Side-chain substitutions in a minibinder against the PH domain of human beta-1-syntrophin

The site on the PH domain of human beta-1-syntrophin posed a problem of mixed chemistry. Aliphatic and aromatic side chains lay among charged ones, so a partner had to cover nonpolar surface while accommodating groups that are costly to remove from water. All structures were computed, and every statement about binding is a prediction from a modelled interface, not a measurement.

Target sequence: EIRHLGWLAEKVPGESKKQWKPALVVLTEKDLLIYDSMPRRKEAWFSPVHTYPLLATRLVHSGPGKGSPQAGVDLSFATRTGTRQGIETHLFRAETSRDLSHWTRSIVQGCH

Starting binder, 64 residues: ESNEIKLAMLSFLAEQFRVPVRDPALERRARRYMRNPAAFTVDDLVELLNVVLRFFRARRRRAQ

Predicted structure:
Amino acid sequence: EIRHLGWLAEKVPGESKKQWKPALVVLTEKDLLIYDSMPRRKEAWFSPVHTYPLLATRLVHSGPGKGSPQAGVDLSFATRTGTRQGIETHLFRAETSRDLSHWTRSIVQGCH
Amino acid sequence: ESNEIKLAMLSFLAEQFRVPVRDPALERRARRYMRNPAAFTVDDLVELLNVVLRFFRARRRRAQ
């Protein structure tokens, strides 16, 4: 059951420059799902490029939210997910402080 | 950004109404959205998306 979705920029893992790619990010009751484009078919909704189980995920960084004097200075947040290959950190950037607040609040509520 | 998401979701949902999603509550909400798309949030459309995907999830499981 989807609780929230929207476009975020996700930082490309790697060495060199600060490169961000748009991703459709979907928060469900159990997972944070990453799609590289808006699904056009029913089947595509069930085939995200990444799945981050919320039970194994924590919010580890968030810029200041809506209403803060520093709102808009840092629109990023980061999650940390334990996987079979180890611990992965994923960095996202929202377009506005309102979006940032909505995402970070929703993710915290979804994590145990 | 909000309008892009709404338009993409409306396009997807409109295509589903041409296919056999036969839920009268879904039809009433979709007609209301079509009359005034600007009045709706992404959260409103997520509710409709959840209904559609629940229907197809059930069909996919039977096909396996």

Each mutant was made from, and compared with, the best design up to that point, called the reference.

1. Substituting I to R at position 5 and A to E at position 8 raised predicted affinity greatly. The starting binder could not be placed reliably on the target. In the mutant's first helix, R5 lay against target W7 and formed a salt bridge with target E95, while E8 touched target M38 and paired with target R40. Complementary charges plausibly settled the helix, although neither substitution was tested alone. Both were carried forward.

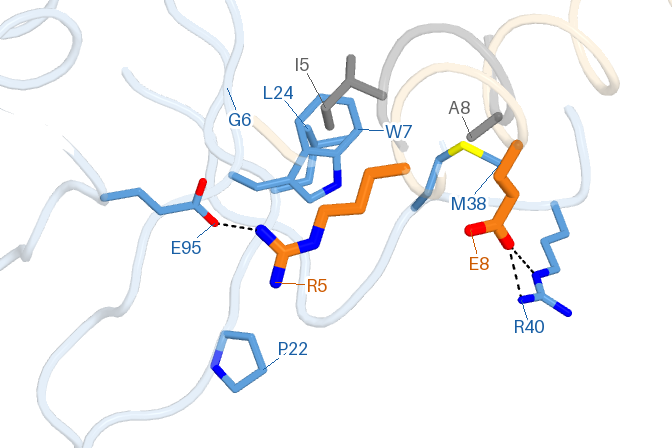
I to R at position 5 and A to E at position 8 near target W7, M38, R40 and E95, with old side chains gray, new ones orange and target residues blue. The close-ups each come from a single predicted structure, whose polar contacts are dashed; the discussion ignores those that don't recur across predictions.

2. With E to M at position 1, the mutant came out slightly ahead in the prediction. The glutamate had touched target W7 and hydrogen-bonded with it and target E95, but sat near the negative charges of target E95 and D99. Methionine rested on target L5 instead. Binder L53 gained target I2, while binder M9 lost target W7 and L24. Relief of charge repulsion may explain the gain, and M1 was kept.

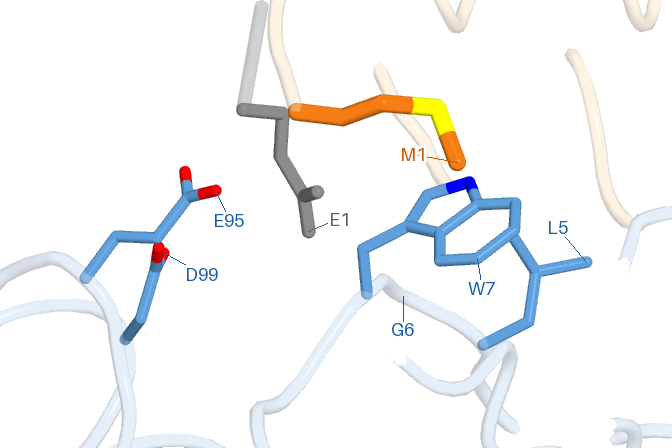
E to M at position 1, with target L5, W7, E95 and D99.

3. F to V at position 40 was predicted to be helpful. Neither side chain at this loop position contacted the target consistently, and binder M9 lost its contact with target W45, so the contacts did not explain the improvement. This mutant became the reference.

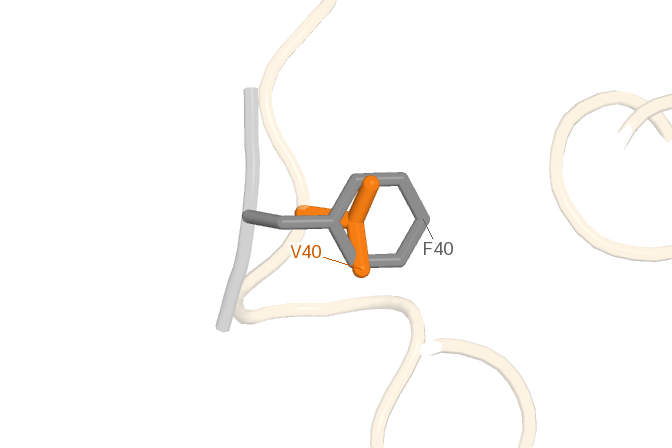
F to V at position 40, with no target residue near enough to be drawn.

4. Predicted affinity fell slightly with M to H at position 9, and the substitution was dropped. Methionine had lain against target L5 and M38; histidine kept M38 but exchanged L5 for target L24. Binder M1 also left target L5, while binder R5 regained its intermittent salt bridge with target E95. A polar ring probably suited this nonpolar patch less well than a flexible, hydrophobic chain.

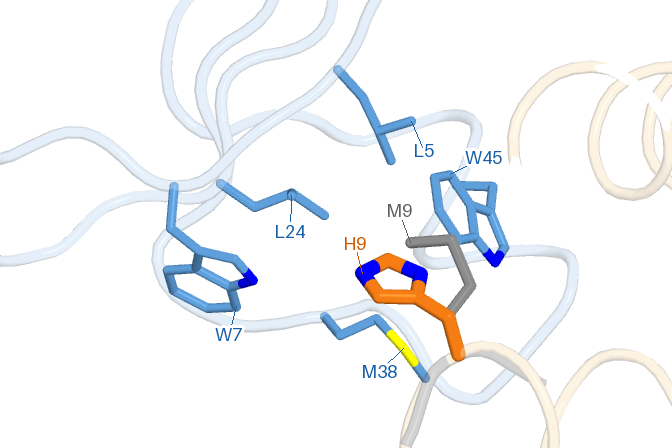
M to H at position 9, with target L5, L24 and M38.

5. V to I at position 46 was predicted to be harmless, but brought no gain and was not kept. Both residues, in the binder's third helix, covered target I2, H4 and L5, suggesting room for the extra carbon. Binder M1 lost target L5 and binder V42 lost target H4 without evident cost.

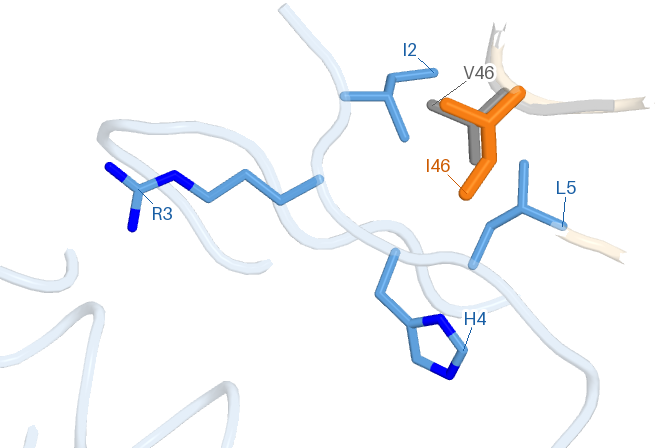
V to I at position 46, with target I2, H4 and L5.

6. The mutant with R to F at position 60 came out behind in the prediction. Arginine, late in the third helix, had leaned on target F46, whereas phenylalanine found no lasting partner, and binder R57 lost F46 too. The long, flexible arginine may have helped seat this end of the helix in a way that a rigid ring could not. R60 was retained.

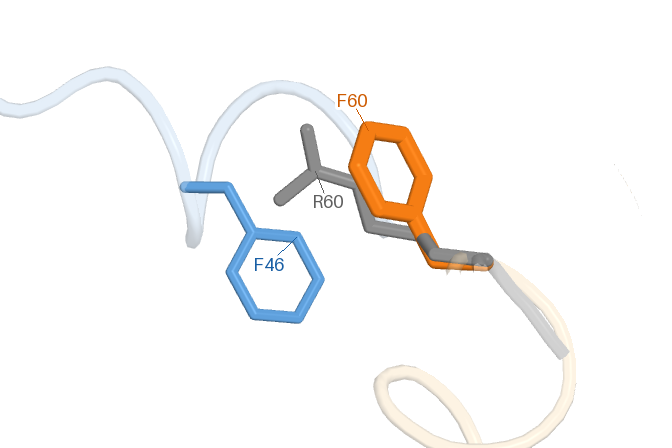
R to F at position 60, with target F46.

7. R to Y at position 57 was predicted to be harmful. From the third helix, arginine had both formed a salt bridge with target E1 and lain against target F46. Tyrosine lost the charge pairing and only grazed F46, which probably accounted for the decline. The reference stood.

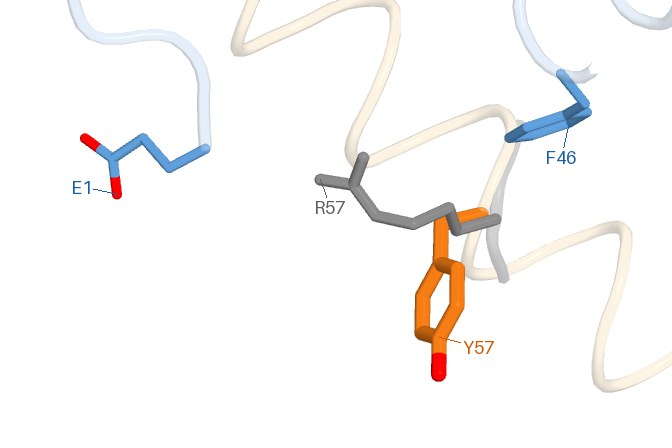
R to Y at position 57, with target E1 and F46.

8. Predicted affinity was essentially unchanged by F to W at position 12. Both rings reached from the first helix to target M38, R40 and W45, and tryptophan added a hydrogen bond to the R40 backbone. That bond may only have repaid the cost of taking a polar group out of water. Phenylalanine stayed.

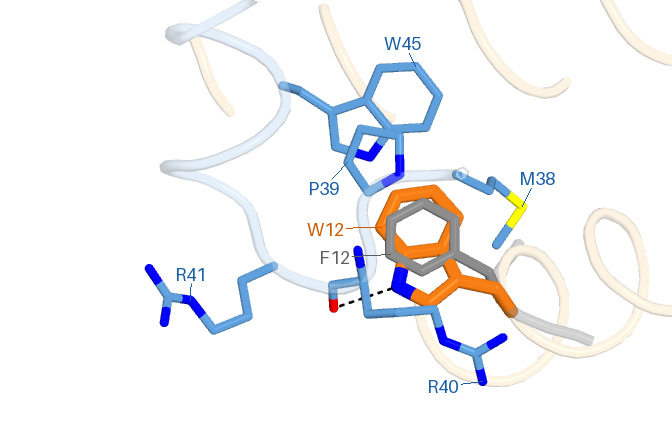
F to W at position 12, with target M38, R40 and W45.

9. F to Y at position 56 left the prediction level and was not adopted. Either ring in the third helix met target K42 and F46, so the hydroxyl appeared to be tolerated. Elsewhere, binder L53 traded target I2 for F46, binder R5 paired with target E95, and binder F12 reached target R41. Binder R60 lost target F46, suggesting that this loss alone did not explain mutant 6.

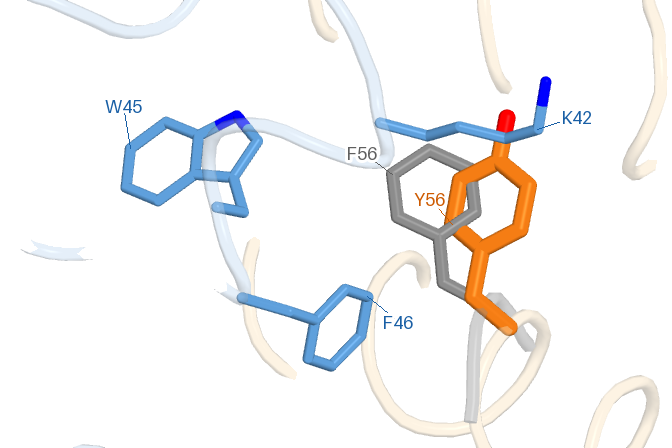
F to Y at position 56, with target K42, W45 and F46.

10. L to I at position 53 was predicted to be neutral, and leucine was retained. In the third helix, leucine had spanned target I2 and W45, whereas isoleucine touched only W45. Binder F56 gained target W45, and binder R59 came near the like charge of target K42. Nonpolar contact with W45 seemed sufficient at this position.

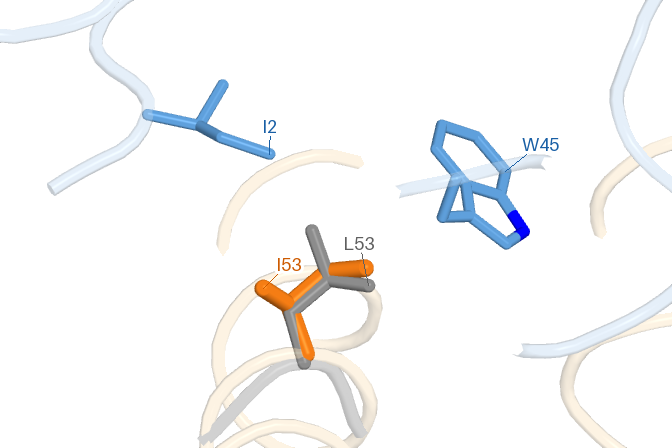
L to I at position 53, with target I2 and W45.

11. Combining N to D at position 3 with V to I at position 46 made no appreciable difference to predicted affinity. Position 3, in the first helix, had no stable target contact in either form. Isoleucine preserved the packing on target I2, H4 and L5, while binder V42 again lost H4. Neither substitution was carried forward.

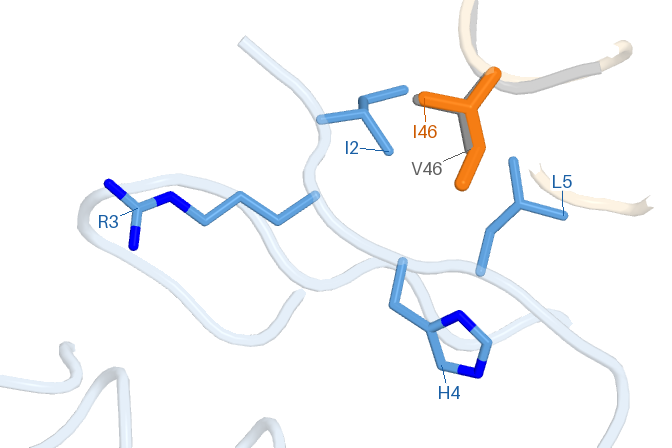
V to I at position 46, with target I2, R3, H4 and L5.

12. A mutant carrying F to Y at position 12 and F to Q at position 56 came out even in the prediction and was set aside. Tyrosine kept target M38, R40 and W45 and added a hydrogen bond to W45. Glutamine still lay against target K42 and F46, and binder R59 approached the similarly charged K42. A ring therefore seemed optional at position 56, although opposing effects could have cancelled.

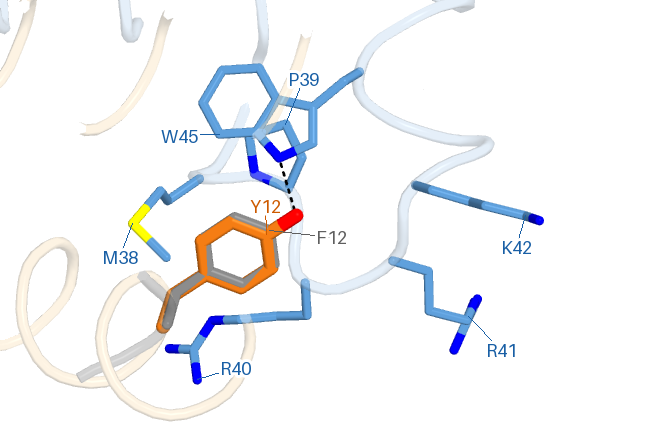
F to Y at position 12, with target M38, R40 and W45.

13. Predicted affinity fell with L to K at position 53, leaving the reference in place. Lysine kept target I2 but lost target W45, the reverse of isoleucine, and binder R57 and R60 both lost target F46. Gains between binder R5 and target E95, and between binder F12 and target R41, did not compensate. A charged group was probably a poor substitute for hydrocarbon beside the target's tryptophan.

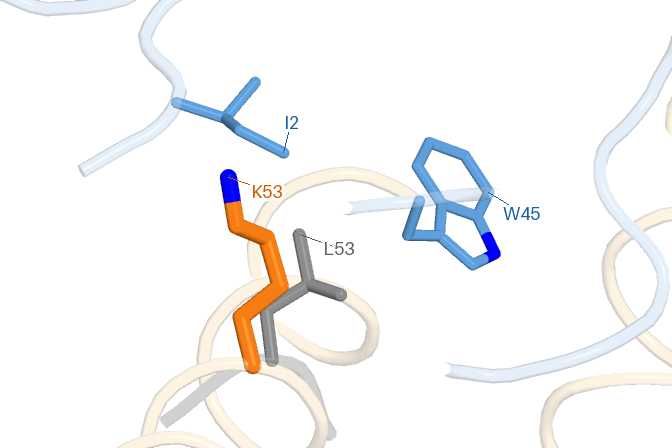
L to K at position 53, with target I2 and W45.

14. N to F at position 50 was predicted to be very harmful and was rejected. Asparagine, midway along the third helix, had fitted against target E1 and I2 and hydrogen-bonded to the I2 backbone. Phenylalanine touched only E1. Binder V46 lost target H4 and binder L53 lost target I2, although binder F56 gained target W45. The ring could not replace the hydrogen bond, and its bulk probably disturbed the neighbouring packing.

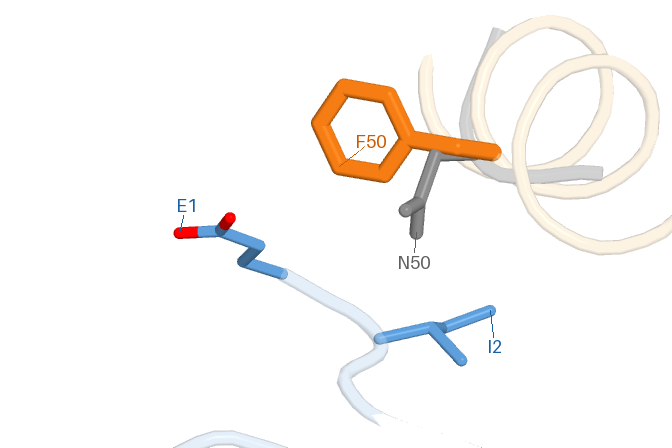
N to F at position 50, with target E1 and I2.

15. Together, E to Y at position 8 and R to Y at position 54 left predicted affinity about the same, and neither was kept. Binder Y8 gave up the salt bridge to target R40 but lay against target M38 and R40, with a backbone hydrogen bond to the latter. In the third helix, Y54 only brushed target E1, with which R54 had paired. New interactions may have offset these losses: binder S11 hydrogen-bonded to target R40, binder E15 formed a salt bridge with it, and binder R5 paired with target E95.

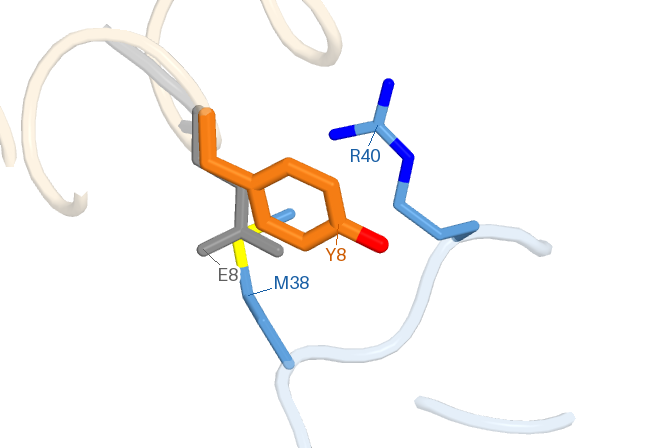
E to Y at position 8, with target M38 and R40.

16. V to R at position 51 was predicted to be harmless, with no gain over the reference, which stood. Neither residue engaged the target steadily, consistent with this side of the third helix facing away from it. Binder R60 lost target F46, again without apparent penalty.

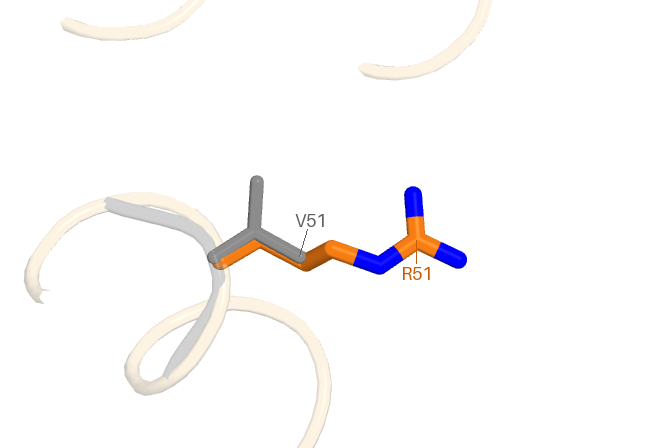
V to R at position 51, with no target residue near enough to be drawn.

17. With R to F at position 57, the mutant fell behind in the prediction and was discarded. Like tyrosine, phenylalanine lost the salt bridge to target E1 and scarcely reached target F46. A new backbone hydrogen bond between binder M1 and target E95 did not make up the difference. Both aromatic replacements suggested that arginine's charge, reach or both mattered here.

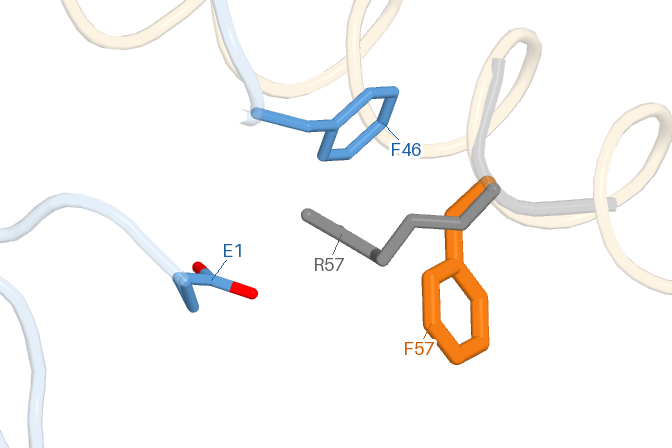
R to F at position 57, with target E1 and F46.

18. A to E at position 38, together with V to I at position 46, left the prediction about level, and neither was adopted. Loop position 38 had no persistent target contact before or after. Isoleucine again covered target I2, H4 and L5, while binder M1 lost target L5 and binder V42 lost target H4, as in mutant 5.

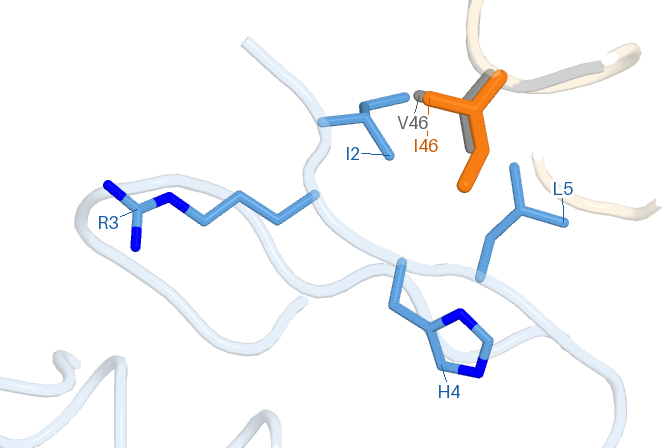
V to I at position 46, with target I2, H4 and L5.

The best design overall was mutant 3, which came out far ahead of the starting binder in the prediction. It carried E to M at position 1, I to R at position 5, A to E at position 8 and F to V at position 40, and its interface was modelled with confidence.

Final sequence: MSNERKLEMLSFLAEQFRVPVRDPALERRARRYMRNPAAVTVDDLVELLNVVLRFFRARRRRAQ

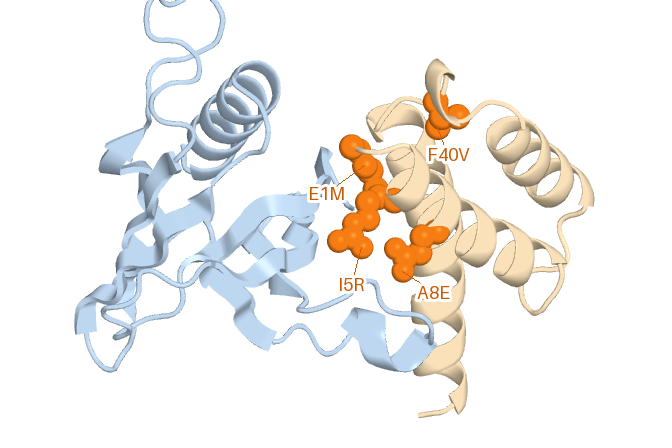
The whole final complex, with the target pale blue, the binder pale orange and side chains that differ from the start as orange spheres.

The predictions favored a binder that covered the target's nonpolar residues with two helices and met the surrounding charges with opposite ones. In the first helix, this meant R5 and E8 as a pair, beside target W7 and R40, methionine at position 9 against target L5 and M38, and an aromatic residue at position 12 against target M38, R40 and W45. In the loops, methionine was slightly preferred to glutamate at position 1, near the target's acidic E95 and D99, and valine was preferred to phenylalanine at position 40 for no evident reason.

In the third helix, aliphatic residues at positions 42, 46, 49 and 53 covered target I2, H4, L5 and W45, with isoleucine tolerated at 46 and 53. The predictions favored asparagine at position 50, bonded to the backbone of target I2, arginine at 57 between target E1 and F46, and arginine at 60. Position 56 was more permissive, and added hydrogen bonds at position 12 brought no predicted gain. The substitutions to avoid were, above all, a bulky ring at position 50, then aromatic residues at 57 or 60, lysine at 53 and, more mildly, histidine at 9.